Target, a STAS domain-containing protein from an unclassified Prasinovirus: MTPTQVGIKLNDTTSASELDSFFTQVWSQDKRVNIVLDATDCRRISLRRILSMKGVLDEHRHSSNKYIDHTVVLVNSRFARFILRAGLAIIKTERPVYISTPT

Starting antibody Fv, numbered sequentially along each chain: VH: QVQLQQPGADLVRPGVSVKLSCKASGYDFKFFDINWVKQRPGQGLEWIGMISPLSDRTRLSQKFKDKATLTVDKSSSTAYMQLSSPTSEDSAVYYCARGSVYSYALAYWGQGTLVTVSA VL: DIVLTQSPASLTVSLGQRATISCRASKSVSDNLGIRLEWYQQKPGQPPKLLIYRGSNLDSGIPARFSGSGSRTDFTLTINPVEADDVATYYCQQDYGDESTFGGGTKLEIK

The predicted pose of the binder on its target:
Amino acid sequence: MTPTQVGIKLNDTTSASELDSFFTQVWSQDKRVNIVLDATDCRRISLRRILSMKGVLDEHRHSSNKYIDHTVVLVNSRFARFILRAGLAIIKTERPVYISTPT
Amino acid sequence: QVQLQQPGADLVRPGVSVKLSCKASGYDFKFFDINWVKQRPGQGLEWIGMISPLSDRTRLSQKFKDKATLTVDKSSSTAYMQLSSPTSEDSAVYYCARGSVYSYALAYWGQGTLVTVSA
Amino acid sequence: DIVLTQSPASLTVSLGQRATISCRASKSVSDNLGIRLEWYQQKPGQPPKLLIYRGSNLDSGIPARFSGSGSRTDFTLTINPVEADDVATYYCQQDYGDESTFGGGTKLEIK
């Protein structure tokens, strides 16, 4: 089964409700997916903000396990990568999450 | 800036396998698939296949399943396509291309390698 | 395998007029995730350039005089108004099936 790539662009005002809508739409296709979260325009990435998304991610754990092959989060700095990795160590996602920075 | 670098030309003897290269820069190579596209002189575009550097998984057009082999070298951020048993029908420009962030739409293209299979 | 049939094979339009290029798919290339149909421009000696993705979305830097429309099996690229820089061959591509395919191309010329 070949995964389909789907992506969403995030910014500093992206809400948990917007992520919830995105995931709900993705599952409606009943297809395995690779997800790209484009956070390259996010200028204020904080651990608190990342953890504020935990509720949405928890609600989608069963579907994530069923449909996601993997997720790539694109960030613009190594500092953002460090913060995001710290947040993901707490959230503990069902499927692999990779963090990509510009080289 | 995303760049895909291909050699401009390659002269190939019939029957001698050739390996075309596509060196990527400006992005994290392992997270984006590389597609290969054939175009014979004066002809349209043909999709050959794609490879995921993360998983080494490939998809190939049935037309090319016995002609093309796709590989990657993640340490050098380079994708390869090997053409087996080339004939004059394999003389073409071969492009590598990468999808956009949001879809498989081919947003980034190499300049192409002109393969000429000598008679 | 999804066959894309473009029409016409070539067209000639006057500068400033509307050009319309059709792409018909042998099967639907649309689902609830959207349309999986792209448009490319190719000038001689150059690689293809992405114009439109997912049926109707302009790629970054593409002028608004290019537009895409259609759904399921019938798609249209419209160039309005046509400018001298638009002389090229145009291709549609689907990425819905297990194998991606291109249309046969449409050559645009200005009289």
């Amino acid at each position: 089964m070949t995964p389909t790539q789907v992506g969403i662009k995030l910014n500093d005002t992206t809400s948990a409700s917007e992520l919830d809508s995105f995931f709900t739409q993705v599952w409606s296709q009943d297809k395995r997916v690779n997800i790209v979260l484009d956070a390259t325009d996010c200028r204020r990435i904080s651990l608190r903000r990342i953890l504020s998304m935990k509720g949405v991610l928890d609600e989608h754990r069963h579907s994530s396990n069923k449909y996601i092959d993997h997720t790539v989060v694109l960030v613009n700095s190594r500092f953002a990568r460090f913060i995001l990795r710290a947040g993901l160590a707490i959230i503990k996602t069902e499927r692999p999450v990779y963090i990509s920075t510009p080289t | 800036q995303v760049q895909l670098q291909q050699p401009g030309a390659d002269l190939v003897r019939p029957g001698v396998s050739v390996k075309l290269s596509c060196k990527a820069s400006g992005y994290d190579f392992k997270f984006f698939d590389i597609n290969w596209v054939k175009q014979r002189p004066g002809q349209g575009l043909e999709w050959i296949g794609m490879i995921s550097p993360l998983s080494d998984r490939t998809r190939l057009s049935q037309k090319f399943k016995d002609k093309a082999t796709l590989t990657v070298d993640k340490s050098s951020s380079t994708a390869y396509m090997q053409l087996s048993s080339p004939t004059s029908e394999d003389s073409a420009v071969y492009y590598c291309a990468r999808g956009s962030v949001y879809s498989y739409a081919l947003a980034y293209w190499g300049q192409g390698t002109l393969v000429t299979v000598s008679a | 395998d999804i066959v894309l049939t473009q029409s016409p094979a070539s067209l000639t339009v006057s500068l400033g007029q509307r050009a319309t290029i059709s792409c018909r798919a042998s099967k639907s290339v649309s689902d609830n995730l959207g349309i999986r149909l792209e448009w490319y421009q190719q000038k001689p000696g150059q690689p293809p350039k992405l114009l439109i993705y997912r049926g109707s979305n302009l790629d970054s830097g593409i002028p608004a005089r290019f537009s895409g429309s259609g759904s399921r099996t019938d798609f249209t690229l419209t160039i309005n108004p046509v400018e001298a820089d638009d002389v090229a061959t145009y291709y549609c591509q689907q990425d819905y099936g297990d194998e991606s395919t291109f249309g046969g191309g449409t050559k645009l010329e200005i009289k």

All structures and effects on binding are computed, not measured, and reflect how a structure predictor scores the interface.

## Step 1

Problem: What happens with glycine in place of VH Leu54, serine in place of VH Arg59 and methionine in place of VH Tyr102?

Solution: The variant is far inferior by the score to the reference, initially the starting design, and has no reliable pose. In the reference, Leu54 rests against target His70 and Tyr98, Arg59 against target Thr2, and Tyr102 against target Gly7 and Lys9 while hydrogen-bonding to target Asp38. Methionine lacks tyrosine's ring and hydroxyl.

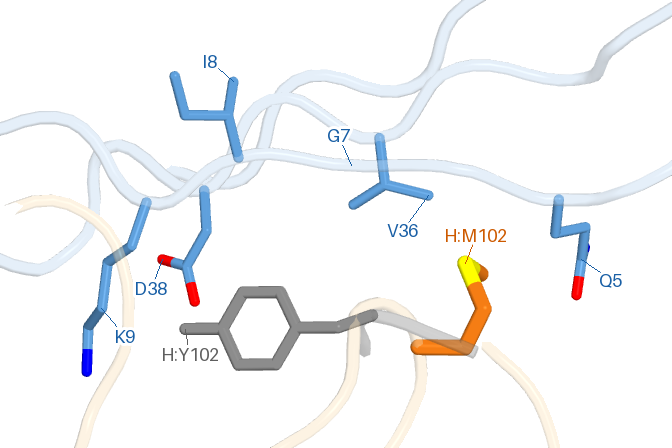
Methionine (orange) in place of VH Tyr102 (gray), with target Gly7, Lys9 and Asp38 (blue). Throughout, dashed lines are the polar contacts of just the one model drawn; the description keeps to bonds found in a majority of the models.

## Step 2

Problem: How do asparagine in place of VH Tyr27 and tyrosine in place of VL Asp31 fare?

Solution: They score as far inferior, leaving placement uncertain. Asp31 lies against target Gln29, where a ring may be too bulky. Tyr27 has no stable target contact but might support CDR-H1.

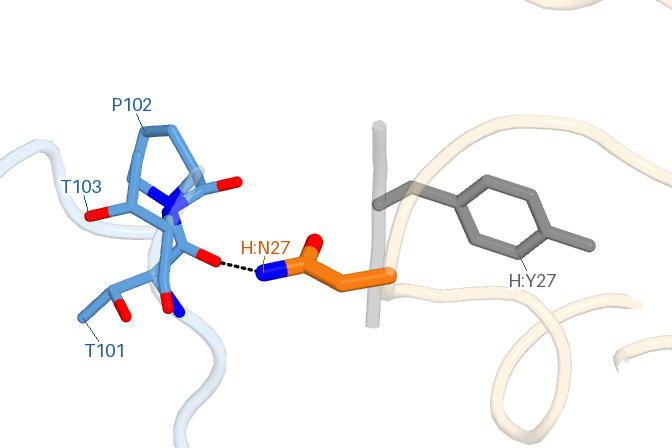
Asparagine in place of VH Tyr27, with target Thr101, Pro102 and Thr103.

## Step 3

Problem: What follows from leucine in place of VH Asp28 and phenylalanine in place of VH Leu54?

Solution: The result is far inferior, with no dependable pose. Leucine cannot reproduce Asp28's side-chain hydrogen bonding at target Ser100, and phenylalanine may crowd target His70 and Tyr98.

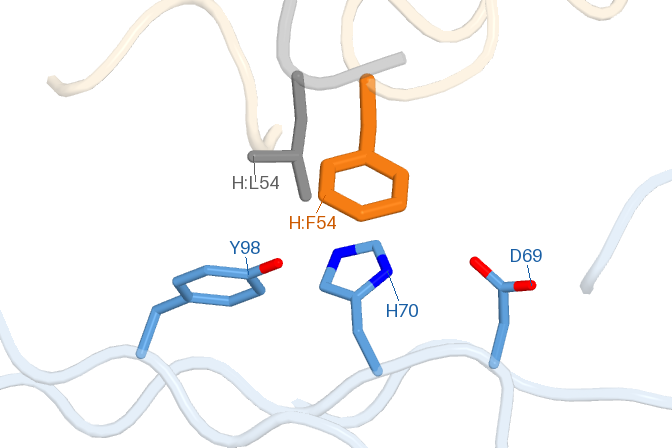
Phenylalanine in place of VH Leu54, with target His70 and Tyr98.

## Step 4

Problem: What about lysine in place of VH Leu54 and isoleucine in place of VH Tyr102?

Solution: By the score this pair is far inferior, and its pose is unresolved. Lysine brings charge to a packing site, while isoleucine offers target Asp38 no hydroxyl. Either could be responsible.

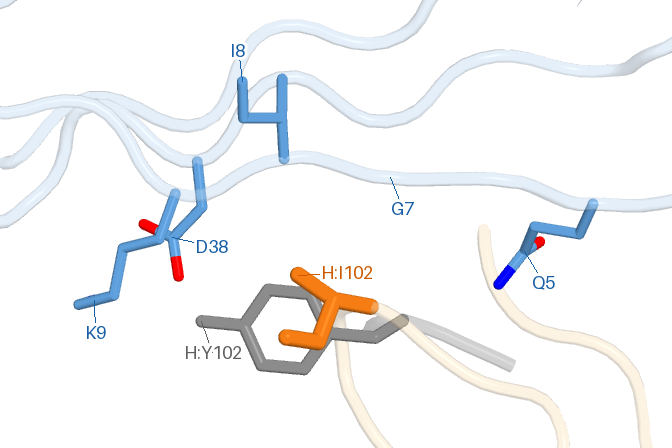
Isoleucine in place of VH Tyr102, with target Gly7, Lys9 and Asp38.

## Step 5

Problem: How does CDR-H2 respond to methionine in place of VH Leu54, histidine in place of VH Arg57 and valine in place of VH Arg59?

Solution: The design is far inferior and cannot be placed reliably. It alters the packing at target His70, Tyr98 and Thr2, and removes the arginine that forms a salt bridge with target Asp69.

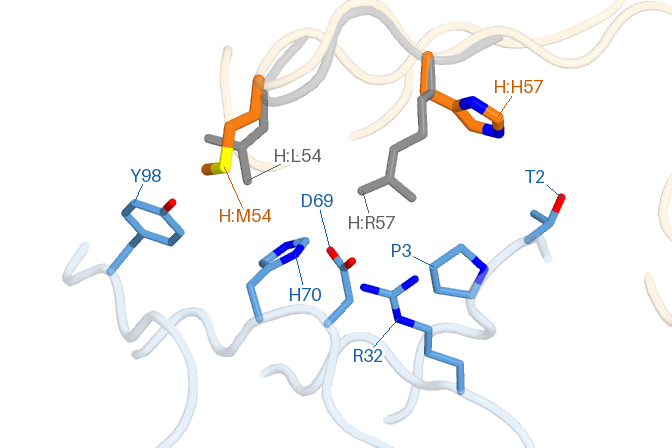
Methionine in place of VH Leu54 and histidine in place of VH Arg57, overlaid on the earlier pose, with target Asp69, His70 and Tyr98.

## Step 6

Problem: What comes of glutamate in place of VH Asp28, arginine in place of VH Tyr104 and phenylalanine in place of VL Arg54?

Solution: The score is about level, so the reference stays. The longer Glu28 reaches target Arg81 for a salt bridge but loses the hydrogen bond to target Ser100. Arg104 gives up tyrosine's bond to the target Pro3 backbone and only grazes target Gln5. VL position 54 makes no lasting contact either way.

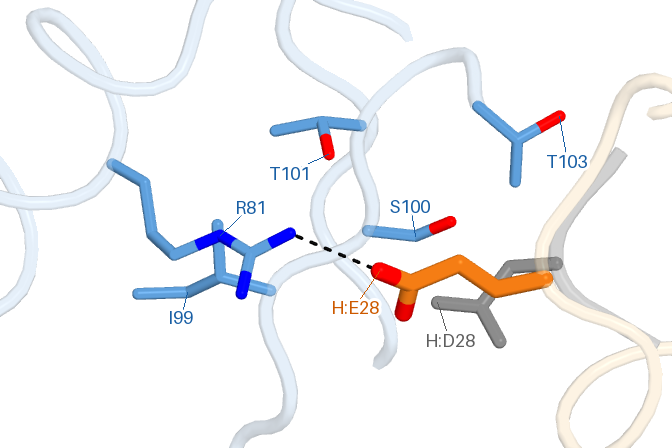
Glutamate in place of VH Asp28, with target Arg81 and Ser100.

## Step 7

Problem: How does CDR-H3 take threonine in place of VH Gly99 and asparagine in place of VH Tyr104?

Solution: The pair is superior by the score and becomes the reference. Asn104 hydrogen-bonds to the backbone of target Gln5 instead of Pro3, and Thr99 brushes Gln5. VH Tyr102 and Ser103 gain backbone hydrogen bonds to target Gly7 and Gln5 respectively, suggesting a closer fit along this strand.

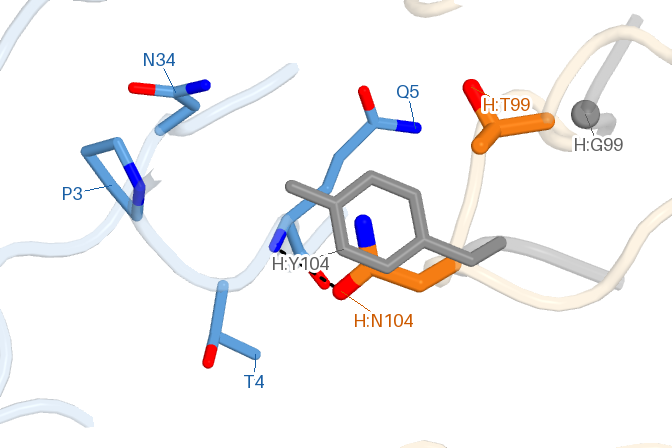
Asparagine in place of VH Tyr104 and threonine in place of VH Gly99, with target Pro3 and Gln5.

## Step 8

Problem: What results from threonine in place of VH Tyr27, glutamine in place of VH Phe31 and threonine in place of VH Ser103?

Solution: A far inferior design results, without a trustworthy pose. Phe31 covers target Val72, Tyr98 and Ser100, a largely hydrophobic patch that glutamine probably suits poorly. Tyr27 only skims target Thr103, while branching at VH position 103 might disturb its backbone bond to target Gln5.

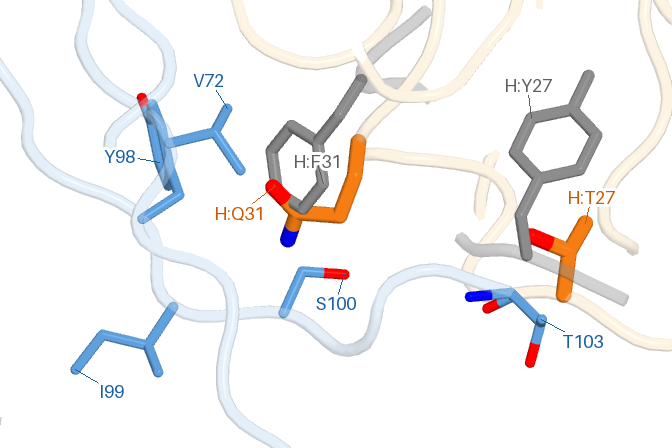
Glutamine in place of VH Phe31 and threonine in place of VH Tyr27, with target Val72, Tyr98 and Thr103.

## Step 9

Problem: How do histidine in place of VH Phe31 and isoleucine in place of VH Leu54 compare?

Solution: They are far inferior, with the pose in doubt. Both original residues touch target Tyr98. Histidine is more polar and isoleucine branches differently, so this patch may be sensitive to polarity or shape.

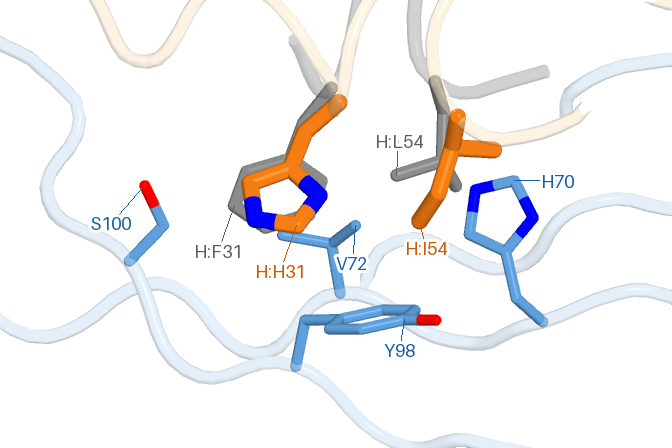
Histidine in place of VH Phe31 and isoleucine in place of VH Leu54, with target His70, Val72 and Tyr98.

## Step 10

Problem: What happens with tyrosine in place of VH Asn104, asparagine in place of VL Asp31 and serine in place of VL Gly97?

Solution: The score marks this as inferior. Tyr104 still leans on target Gln5 but loses the bond to its backbone, a plausible cause. VL position 31 still only brushes target Gln29, and VL position 97 has no regular contact.

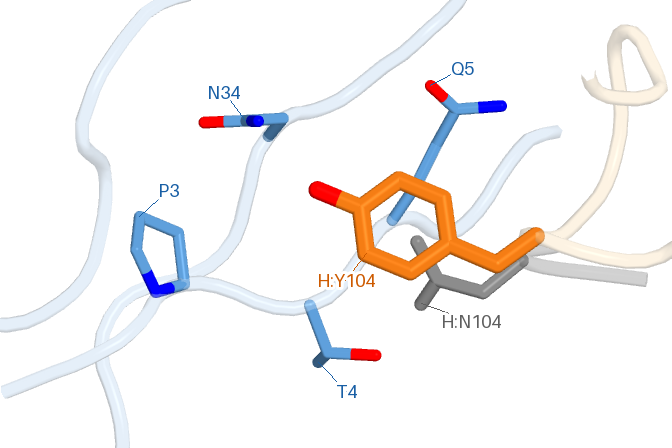
Tyrosine in place of VH Asn104, with target Thr4 and Gln5.

## Step 11

Problem: What about leucine in place of VH Phe32, methionine in place of VH Arg57 and histidine in place of VH Tyr102?

Solution: This set is far inferior and yields no credible pose. It removes the ring against target Leu74, arginine's bonds to target Met1 and Asp69, and the hydroxyl near target Asp38, which the shorter histidine may not reach.

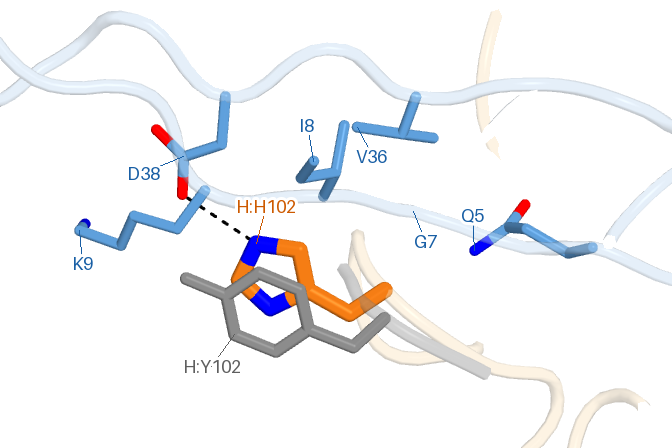
Histidine in place of VH Tyr102, with target Gly7, Lys9 and Asp38.

## Step 12

Problem: How do glutamate in place of VH Asp28 and tyrosine in place of VH Asp33 fare?

Solution: They roughly tie with the reference, which stays. Both aspartates make only faint contact. Glu28 adds a salt bridge to target Arg81 and a bond to the target Thr101 backbone; Tyr33 bonds to target Asn34 and the Pro3 backbone. These added contacts do not explain the tie.

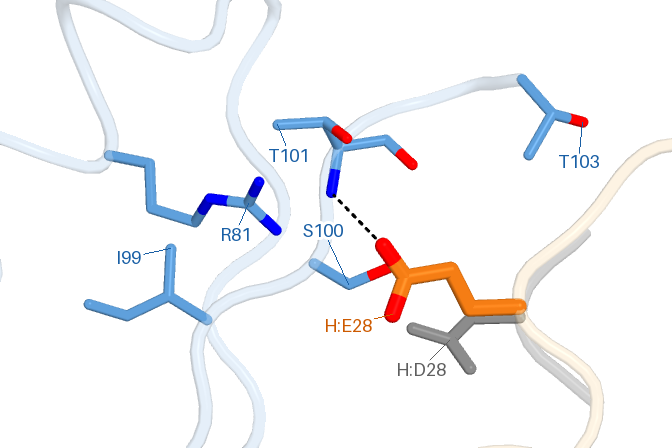
Glutamate in place of VH Asp28, with target Arg81, Ser100 and Thr101.

## Step 13

Problem: What follows from serine in place of VH Gly26, proline in place of VH Arg57 and threonine in place of VL Tyr96?

Solution: The variant is inferior by the score. Pro57 loses the bonds to target Met1 and Asp69 and may strain CDR-H2. Ser26, like glycine, grazes target Thr103, while Thr96 loses a faint contact with target Lys31.

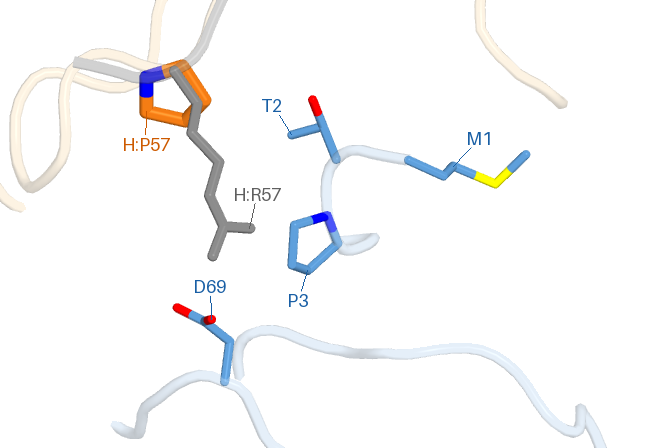
Proline in place of VH Arg57, with target Met1, Thr2 and Asp69.

## Step 14

Problem: What comes of glutamate in place of VH Asp28, tyrosine in place of VH Asp33 and aspartate in place of VH Asn104?

Solution: The trio scores as superior and becomes the reference. Glu28 and Tyr33 form the hydrogen bonds seen in step 12, without the salt bridge, and VH Arg59 gains one to target Thr2. Only Asp104 differs from that step, so it accounts for the gain in this setting. It keeps the bond to the target Gln5 backbone, perhaps as a stronger acceptor than asparagine.

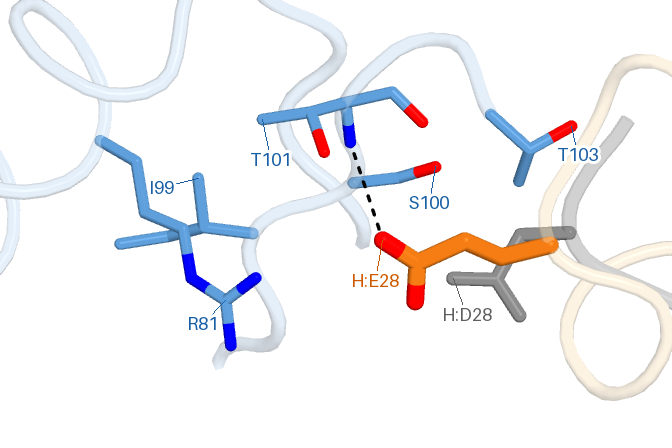
Glutamate in place of VH Asp28, with target Ser100 and Thr101.

## Step 15

Problem: What happens with tryptophan in place of VH Arg57, asparagine in place of VH Tyr102 and tryptophan in place of VL Leu33?

Solution: The outcome is far inferior. Asn102 retains only packing against target Gly7, losing target Ile8, Lys9, Asp38 and the Gly7 backbone bond, probably the main cost. Trp57 trades a bond to target Met1 for packing along target Met1 to Pro3. Trp33 touches target Val6, Gln25, Val26 and Gln29, as leucine does.

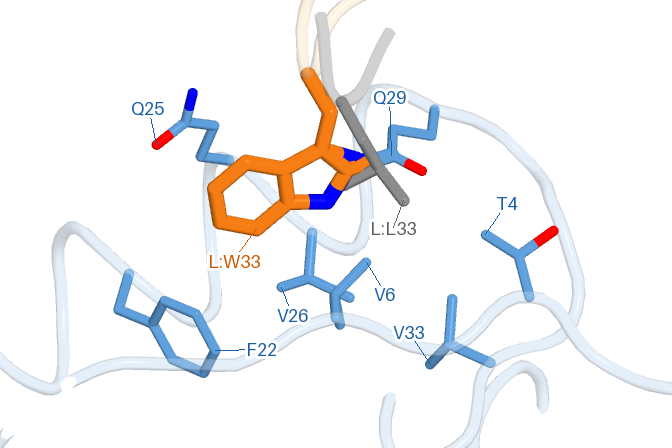
Tryptophan in place of VL Leu33, with target Val6, Gln25, Val26 and Gln29.

## Step 16

Problem: How do leucine in place of VH Ser52, serine in place of VH Arg57 and asparagine in place of VH Ser100 compare?

Solution: By the score they are superior, giving a new reference. Leu52 adds light contact with target Asn34 and His70, and Asn100 preserves the backbone bond to target Gln5. Ser57 drops the bond to target Met1, so arginine appears dispensable here. These modest contact changes leave the gain unexplained.

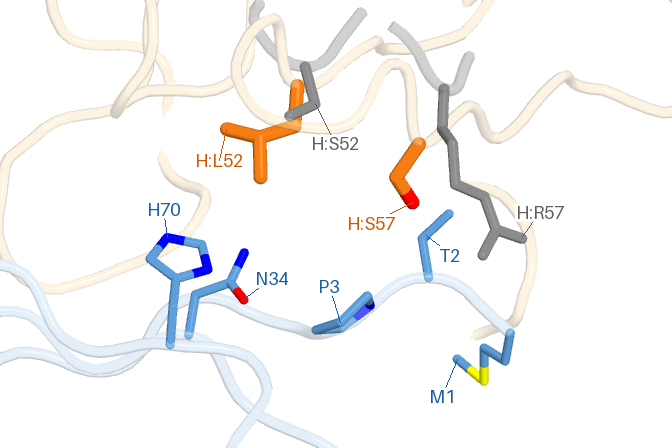
Serine in place of VH Arg57 and leucine in place of VH Ser52, with target Thr2, Pro3, Asn34 and His70.

## What the predictions favor

The best design carries the replacements from steps 7, 14 and 16 and is far superior to the start by the score: VH: QVQLQQPGADLVRPGVSVKLSCKASGYEFKFFYINWVKQRPGQGLEWIGMILPLSDSTRLSQKFKDKATLTVDKSSSTAYMQLSSPTSEDSAVYYCARTNVYSDALAYWGQGTLVTVSA VL: DIVLTQSPASLTVSLGQRATISCRASKSVSDNLGIRLEWYQQKPGQPPKLLIYRGSNLDSGIPARFSGSGSRTDFTLTINPVEADDVATYYCQQDYGDESTFGGGTKLEIK

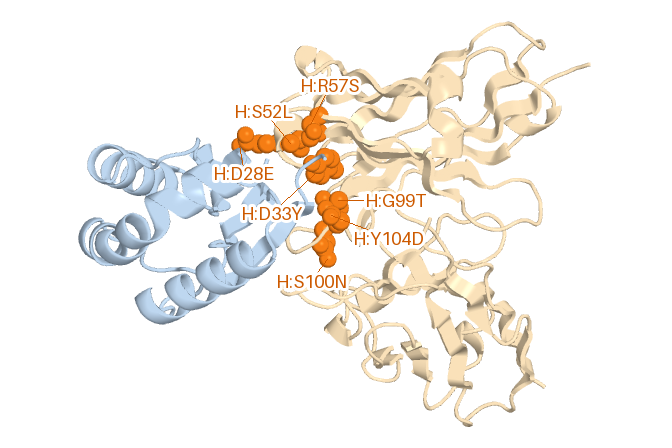
The final complex, with target pale blue, binder pale orange and changed side chains as orange spheres.

The predictions favor CDR-H3 hydrogen-bonded along target Thr4 to Gly7. That means a short acceptor, preferably aspartate, at VH position 104, hydrophobic VH Val101 against target Val36 and Leu74, and VH Tyr102 offering both a ring and a hydroxyl that reaches target Asp38.

They also favor nonpolar cover: VH Phe31 and Leu54 around target Tyr98, VH Phe32 on target Leu74, and VL Leu33 on target Val6 and Val26. At the edges, VH Glu28 and Tyr33 supply hydrogen bonds, and VH position 57 accepts a small serine.

Avoid replacing VH Phe31, Leu54 or Tyr102. Every variant that does so is predicted to be far inferior, although none of these replacements is tested alone.